# Reading a Nanobody Interface on Alkyl Hydroperoxide Reductase

The target is alkyl hydroperoxide reductase from Ideonella; the sequence shown may be one domain of it.

Target sequence: MPQSFTSFAKAMPTFFRASSETLLSRRVWAQACAAWACGTASLQPSWAAASAPPSHMVWPQRLELLDMPPMGAQSFQTMPTVLVFFSIACPYCRRHNQRLNKLALQNSGRLRVLGAASDTDTGALRHYRDSQGLAFPIAAGAHALREQVTPRRVIPFTAVIARDGKFNERIPGEMTEEDILGLARWASTGDQQ

Starting nanobody: QVQLVESGGGLVQAGGSLRLSCAASGYTDSISFMGWYRQAPGKERELVAGIALPYDITYYADSVKGRFTISRDNAKNTVYLQMNSLKPEDTAVYYCAAQLYKNPGQFYWGQGTQVTVSS

This is the structural model for those sequences.
């Protein structure tokens, strides 16, 4: 999964992402090699836990949405989806969501933006949506969707998912406007009037 | 069902002005966004300007910032696009669009109005 180089420096101010990507397991490899060769059990869990994330999203049969009818899994086949994980309290998410809103408004009918909020208070989410002018659908309390997308806890987190469920992008952290608007390259083509 | 009726298009010389209007009727209490899109021959439809309800938060394409102004008449569910300093590149069919709170990402479209800017 390529990360946008432009968004890397603008990710949330947490160092967990950098430290887990660059330093993990390297300091252990010398002793782990001996364990691998001998099959010592203490190292089995670490490489088994590095299993690849799924290549395809399995959408829930019913996804509840703020102030609209729920979506079924089949609905996601009509166009690609840009899925963003956020919370109301996240200031980096606020800017990121504004940029995604511009993407959604520019690509209506060709690319769906879907907000997966960790927040469960639908009244607070409605106020957030309305005060920010967000035009894309929002799922409240939607942390379960994250399990297929990333083990990282960083927000905002953006995934681009094709009509057939294929993950085309998994992008941690706040993205620049240029990078977000560039996600239009994944939009459906044709005469969508 | 929301119905959108555009008016105000026409032929104008470069540097001139036009004002487009879009009147919404039908189930208008649930409108969350109204906007203007345009499509020139051989090009994809693009957002020109939009206004998100209820706080009237506005959006503009970079190509029209400072020249075009979107506004809304609260009493009539009508949006206006004031187009100043028009350029030949602004020539297109202009469409009004509306989105409902209950159907995010799904737009209702008007028939379109032609704007032609002669050099």
């Amino acid at each position: 999964m390529p990360q946008s180089f432009t968004s890397f420096a603008k990710a949330m101010p947490t160092f967990f992402r950098a430290s887990s990507e660059t330093l993990l397991s390297r300091r252990v490899w010398a002793q782990a090699c001996a364990a691998w060769a001998c099959g010592t059990a203490s190292l089995q869990p670490s490489w088994a836990a590095a299993s690849a994330p799924p290549s395809h999203m399995v959408w829930p049969q019913r996804l509840e949405l703020l102030d609209m009818p729920p979506m079924g899994a089949q609905s996601f086949q009509t166009m690609p989806t840009v899925l963003v994980f956020f919370s109301i309290a996240c200031p980096y998410c606020r800017r990121h969501n504004q940029r995604l809103n511009k993407l959604a408004l520019q690509n209506s009918g060709r690319l769906r933006v879907l907000g997966a909020a960790s927040d469960t208070d639908t009244g607070a989410l409605r106020h957030y949506r309305d005060s920010q002018g967000l035009a894309f659908p929002i799922a409240a309390g939607a942390h379960a969707l994250r399990e297929q997308v990333t083990p990282r806890r960083v927000i905002p987190f953006t995934a681009v998912i094709a009509r057939d469920g294929k993950f085309n992008e998994r992008i941690p952290g706040e993205m620049t406007e240029e990078d977000i608007l560039g996600l239009a390259r994944w939009a459906s083509t044709g005469d969508q009037q | 069902q929301v119905q959108l009726v555009e008016s105000g298009g026409g032929l104008v010389q470069a540097g001139g002005s036009l004002r487009l209007s879009c009147a919404a009727s039908g189930y208008t209490d649930s409108i969350s966004f109204m906007g203007w899109y345009r499509q020139a021959p051989g090009k994809e439809r693009e957002l020109v300007a939009g206004i998100a309800l209820p706080y009237d938060i506005t959006y503009y394409a970079d190509s029209v910032k400072g020249r075009f102004t979107i506004s809304r008449d609260n009493a009539k569910n009508t949006v206006y696009l004031q187009m100043n300093s028009l350029k030949p590149e602004d020539t297109a069919v202009y469409y009004c669009a509306a989105q409902l709170y209950k159907n995010p990402g799904q737009f209702y479209w008007g028939q379109g109005t032609q704007v032609t800017v002669s050099s």

The structures and binding effects described here all come from a structure prediction model; none was measured in a laboratory.

## CDR2 and CDR3 against the target's loops

Step 1 made two mutations in CDR2, Y55→W and Y59→E (residues are counted sequentially along the chain). The pair was strongly disfavored by the calculation, so the starting design remained the template. There, Y55 lay against the target's D130 and S131, while the Y59 side chain hydrogen-bonded to N101 and to the backbone of G133 and rested on L105. The model could not place the variant dependably, so its new contacts are unknown. A likely factor is that glutamate put a negative charge where an aromatic ring had covered the nonpolar L105.

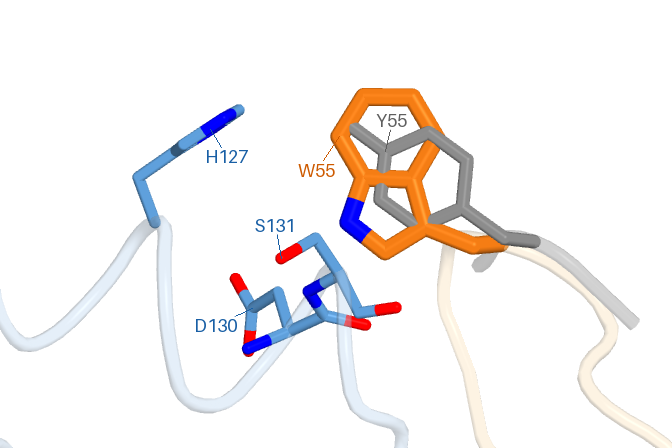
Close-up of Y55→W, with the old side chain in gray, the new one in orange and the target's H127, D130 and S131 in blue. Here and below, any dashes link polar atoms that lie close in one sampled model; the discussion ignores those that don't recur across predictions.

Step 2 combined A52→S in CDR2 with G105→K in CDR3. Computed binding went down sharply, and the template stayed unchanged. In it, A52 sat against the target's G133, and the backbone of G105 hydrogen-bonded to S108. Again no reliable placement emerged. Both mutations added size at positions held by very small residues, which may have cost the fit, but the two effects cannot be separated.

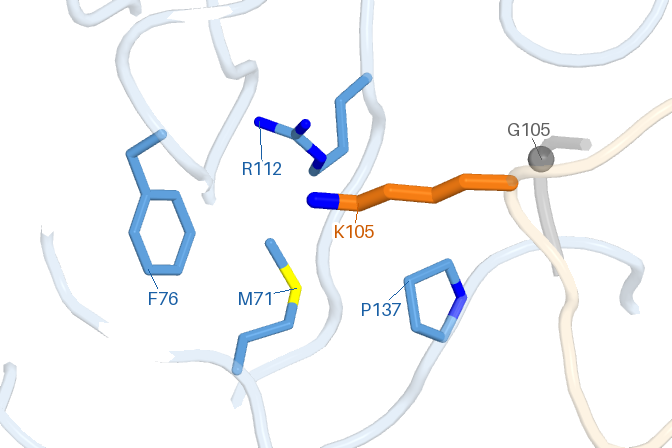
Close-up of G105→K, laid onto the earlier design's pose, near the target's M71, F76, R112 and P137.

Step 3 changed I57→F in CDR2 and P104→N in CDR3. This too was computed to be highly unfavorable, and neither mutation was kept. I57 had been resting on the target's G133, and P104 on M68 and P137. The variant's own contacts could not be read with any confidence. Asparagine is polar, so it was probably a poor substitute for proline beside the nonpolar M68 and P137; the part played by F57 is unclear.

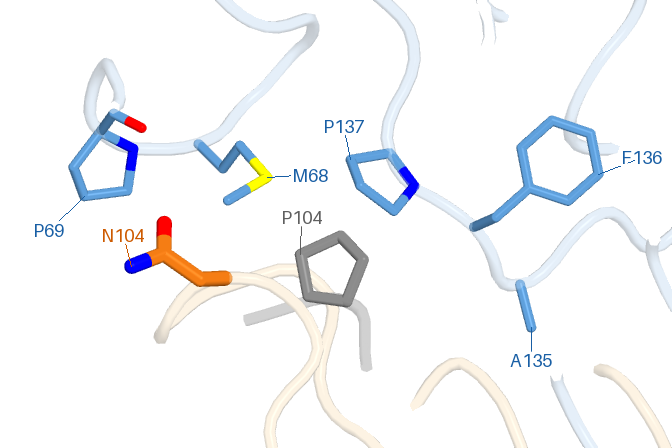
Close-up of P104→N, laid onto the earlier design's pose, near the target's M68, P69, A135, F136 and P137.

## Position 104 and its surroundings

Step 4 tried P54→V in CDR2 together with P104→L in CDR3. The pair was predicted to strengthen binding by a plain margin, and both mutations entered the template. V54 kept the contact with the target's D130 that P54 had made. L104 held on to M68 and P137 and also reached A135 and F136. The larger nonpolar side chain plausibly covered more of this nonpolar loop, although the step does not isolate its contribution from that of V54.

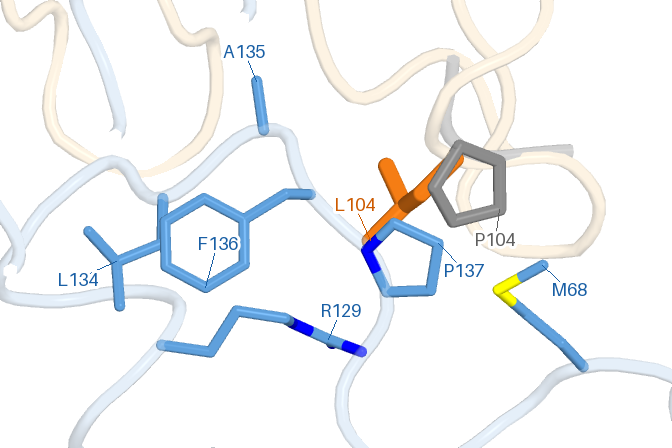
Close-up of P104→L, near the target's M68, R129, L134, A135, F136 and P137.

Step 5 made Q99→M and N103→R, both in CDR3. Computed binding was essentially unchanged, and the template was left alone. The Q99 side chain had hydrogen-bonded to the backbone of the target's A135; M99 replaced that bond with nonpolar contact to the same residue. Residue 103 only grazed M68 before and after. Elsewhere, the backbone of G105 gained a hydrogen bond to S108, while the binder's E44 lost its salt bridge with R110. These exchanges may roughly have cancelled.

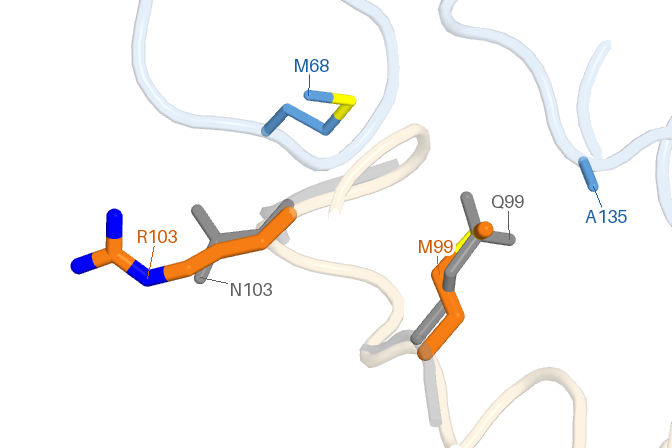
Close-up of Q99→M and N103→R, near the target's M68 and A135.

## CDR2 beside D130 and G133, and F107 beside S108

Step 6 altered two CDR2 residues, V54→I and I57→L. The calculation disfavored them heavily, and the template kept V54 and I57. V54 had been lying against the target's D130, with I57 making only light contact across D130, S131, Q132 and G133. No trustworthy pose was obtained. All four side chains involved are nonpolar and the changes are small, so the contacts do not explain so large a loss.

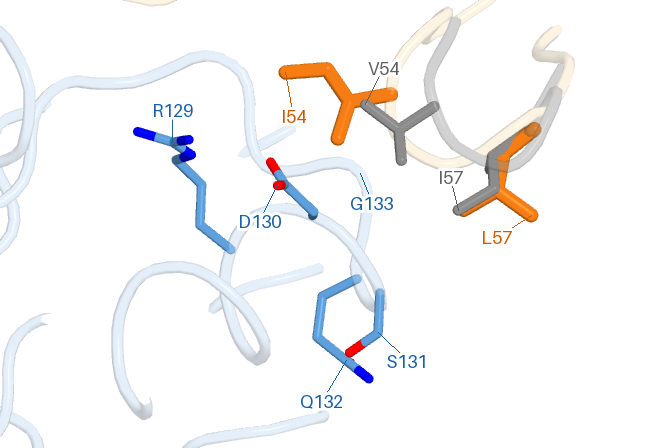
Close-up of V54→I and I57→L, laid onto the earlier design's pose, near the target's R129, D130, S131, Q132 and G133.

Step 7 put A52→S in CDR2 alongside F107→Y in CDR3. A large drop in binding was predicted, and both mutations were set aside. In the template, A52 touched the target's G133 and F107 lay against S108. The variant's position was too uncertain to interpret. Each mutation added a hydroxyl group, and one possible reason for the loss is that these polar groups found no good partner.

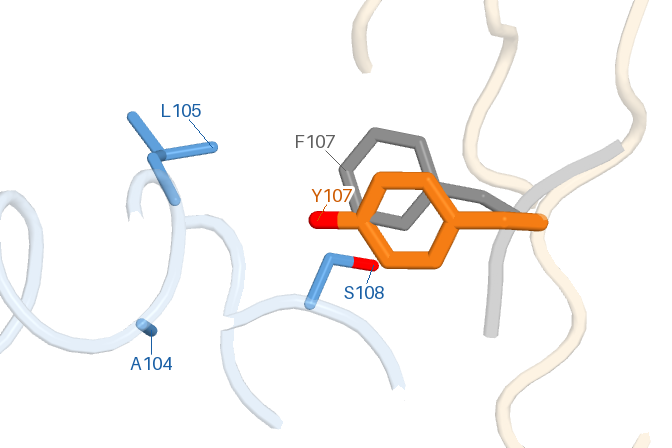
Close-up of F107→Y, laid onto the earlier design's pose, near the target's A104, L105 and S108.

## Positions 55, 99 and 101

Step 8 joined Y55→G in CDR2 to Y101→K in CDR3. The calculation saw no real difference, and the template did not change. G55 gave up the contacts Y55 had made with the target's D130 and S131. Y101 had only skimmed D67, M68 and R129, whereas K101 formed a salt bridge with D130 but also came near the like-charged R129. That attraction and repulsion may have partly offset each other.

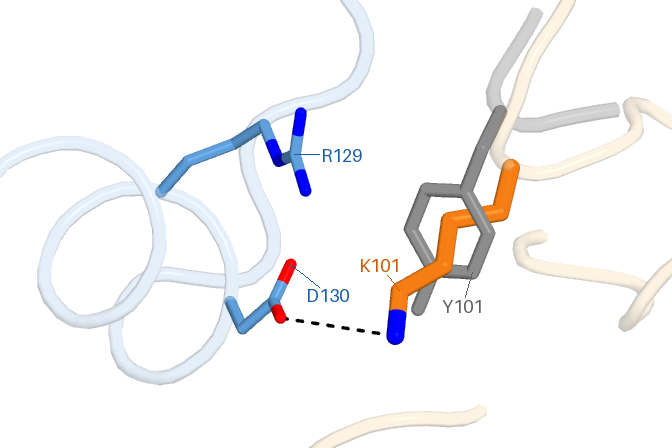
Close-up of Y101→K, near the target's R129 and D130.

Step 9 paired Y55→S in CDR2 with Q99→M in CDR3. This was computed to be plainly favorable, and both mutations were carried forward. S55 stayed against the target's S131 but left D130, and M99 lay against A135. Two unmutated residues also shifted: Y101 gained packing and a hydrogen bond with D130, and Y59 exchanged its bond to the backbone of G133 for one to Q98. A compact, polar serine may suit the polar S131, but the credit belongs to the pair.

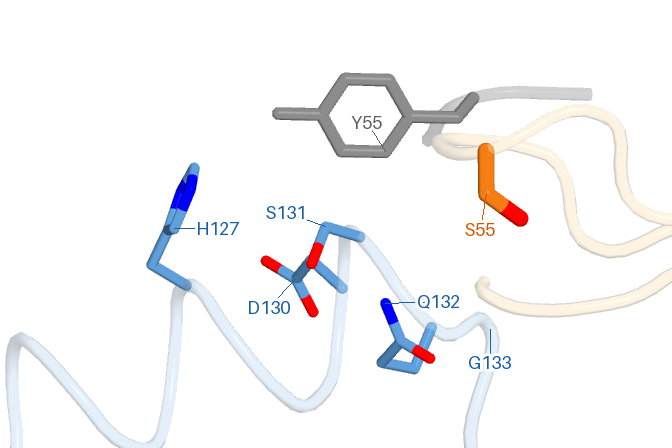
Close-up of Y55→S, near the target's H127, D130, S131, Q132 and G133.

## From L105 to D130

Step 10 introduced Y59→R in CDR2 and F107→L in CDR3. Binding was predicted to weaken greatly, so the template still carried Y59 and F107. Y59 had hydrogen-bonded to the target's Q98 and N101 while resting on L105; F107 had covered part of S108. The variant could not be positioned with confidence. As with glutamate in step 1, arginine replaced an aromatic ring with a charged chain beside L105, a plausible source of trouble.

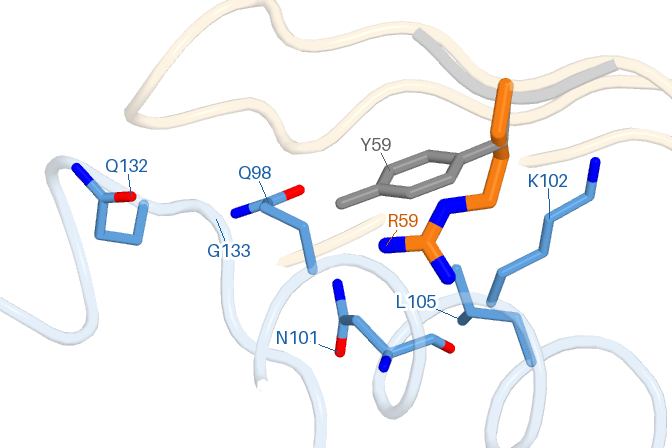
Close-up of Y59→R, laid onto the earlier design's pose, near the target's Q98, N101, K102, L105, Q132 and G133.

Step 11 tested S55→F in CDR2 with M99→Q in CDR3. The pair was disfavored by the calculation, plainly though not drastically, and the template held. F55 touched both D130 and S131 of the target, and Q99 restored the side-chain hydrogen bond to the backbone of A135. Y59 regained its bond to the backbone of G133 but lost the one to Q98. More contact did not mean better computed binding here, perhaps because a nonpolar ring is a poor match for charged D130 and polar S131.

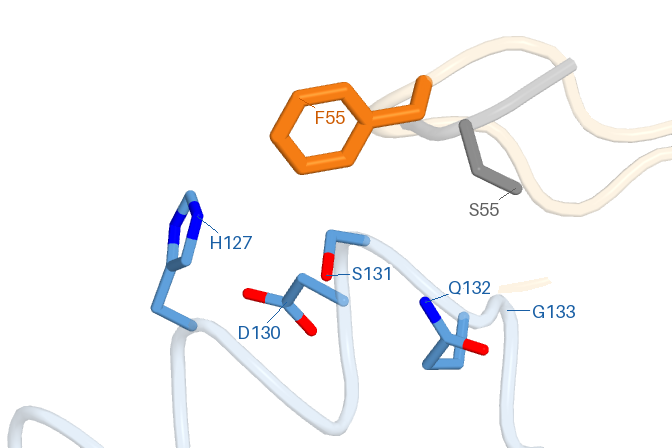
Close-up of S55→F, near the target's H127, D130, S131, Q132 and G133.

Step 12 brought together I57→V in CDR2 and Y101→L in CDR3. Computed binding fell by a large amount, and the template was retained. I57 had rested on the target's Q132; V57 made only faint contact with S131, Q132 and G133. L101 lost the hydrogen bond and packing with D130 and hovered near D67, M68 and R129. Y59 regained its bond to the backbone of G133, without rescuing the prediction. Valine's shorter side chain may simply reach less of the target.

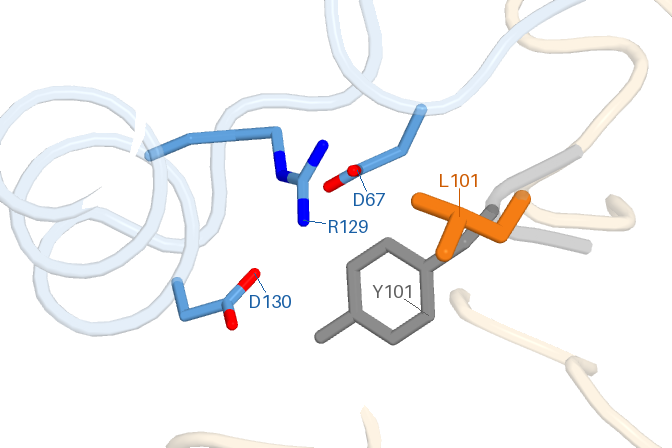
Close-up of Y101→L, near the target's D67, R129 and D130.

## CDR3 from 99 to 105, and position 57

Step 13 made Y101→F and G105→Y, both in CDR3. The combination was computed to be very unfavorable, and the template kept Y101 and G105. F101 still lay on the target's R129 but lost D130. Y105 contacted R112, F136 and P137, and its side chain hydrogen-bonded to the backbone of V113. Meanwhile L104 lost A135 and F136, and the binder's D62 came close to the like-charged E177. The bulk of Y105 may have displaced L104 from its nonpolar contacts.

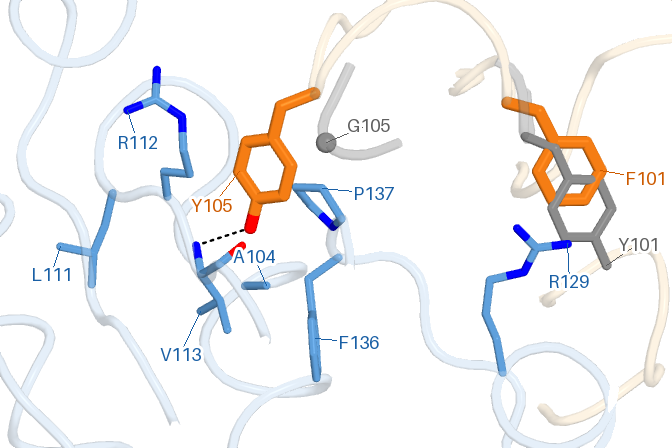
Close-up of Y101→F and G105→Y, near the target's A104, L111, R112, V113, R129, F136 and P137.

Step 14 changed M99→V and Y101→T, again in CDR3. The pair was favored by the calculation by a plain margin, and both mutations joined the template. Yet direct contact thinned: V99 only brushed the target's A135, and T101 lost its hold on D130, staying loosely near D67, M68 and R129. Hydrogen bonds from Y59 to Q98 and from the backbone of G105 to S108 also disappeared. F107 gained packing on L105, but the contacts as a whole do not clearly explain the gain.

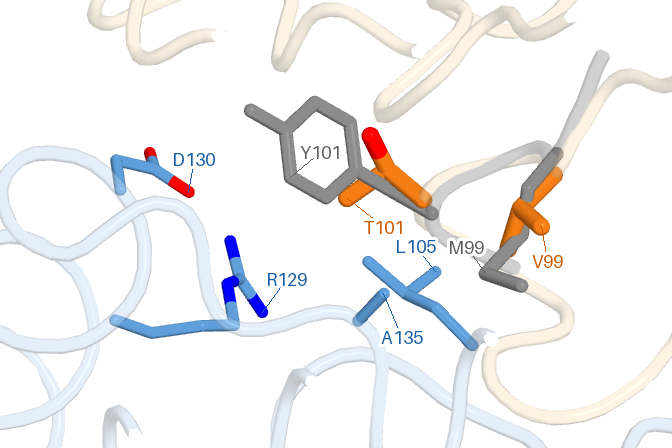
Close-up of M99→V and Y101→T, near the target's L105, R129, D130 and A135.

Step 15 set I57→V in CDR2 beside T101→S in CDR3. It was predicted to weaken binding severely, and the template remained as it was. V57 loosened the contact I57 had made with the target's Q132, only skimming it and Q98. S101 had no lasting contact at all. The shorter valine again offers a possible reason, though serine changed at the same time.

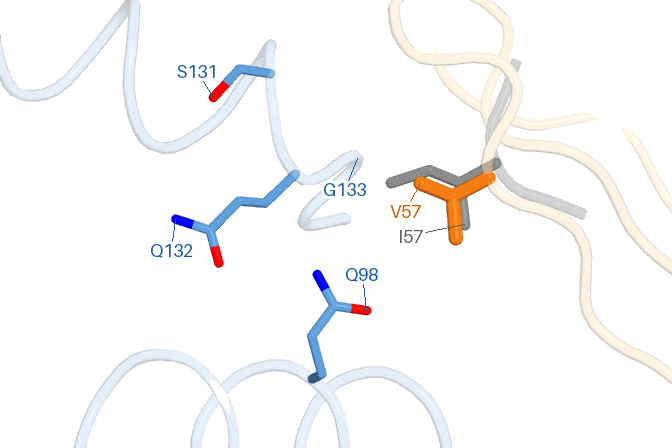
Close-up of I57→V, near the target's Q98, S131, Q132 and G133.

## The best design

The best design overall is the template from step 14, which carries P54→V, Y55→S, Q99→V, Y101→T and P104→L. Its predicted binding is far stronger than the starting design's, and its modelled interface is confident.

Final nanobody: QVQLVESGGGLVQAGGSLRLSCAASGYTDSISFMGWYRQAPGKERELVAGIALVSDITYYADSVKGRFTISRDNAKNTVYLQMNSLKPEDTAVYYCAAVLTKNLGQFYWGQGTQVTVSS

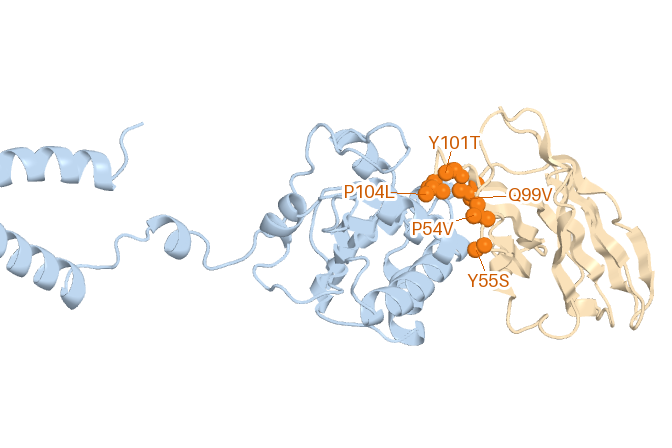
The whole final complex, with the target in pale blue, the binder in pale orange and the side chains that differ from the start as orange spheres.

## What this target wants from a binder

Every step changed two residues, so these lessons describe what the predictions favor, not proven effects of single positions. The clearest concerns position 104, which faces the target's nonpolar patch of M68, A135, F136 and P137. Leucine there was part of a favorable pair, while polar asparagine was part of a very unfavorable one.

Around the target's L105, the predictions favor keeping aromatic Y59 and F107. Both charged replacements for Y59 appeared in failing pairs, as did tyrosine and leucine at 107. Isoleucine at 57 also looks worth keeping, since phenylalanine, leucine and valine all coincided with large losses. So do the small residues A52 and G105: serine at 52, and lysine or tyrosine at 105, never appeared in a favorable pair.

Beside D130 and S131, a small serine at 55 is preferred to bulky aromatics, while valine at 54 is acceptable. Positions 99 and 101 are more tolerant, and valine and threonine did well there together, despite their light contacts. Extra contacts or a new salt bridge should therefore not be taken as proof of a better binder. F33, Y37, E44 and L47 also touch the target in the final model, but they were never mutated, so their importance remains open.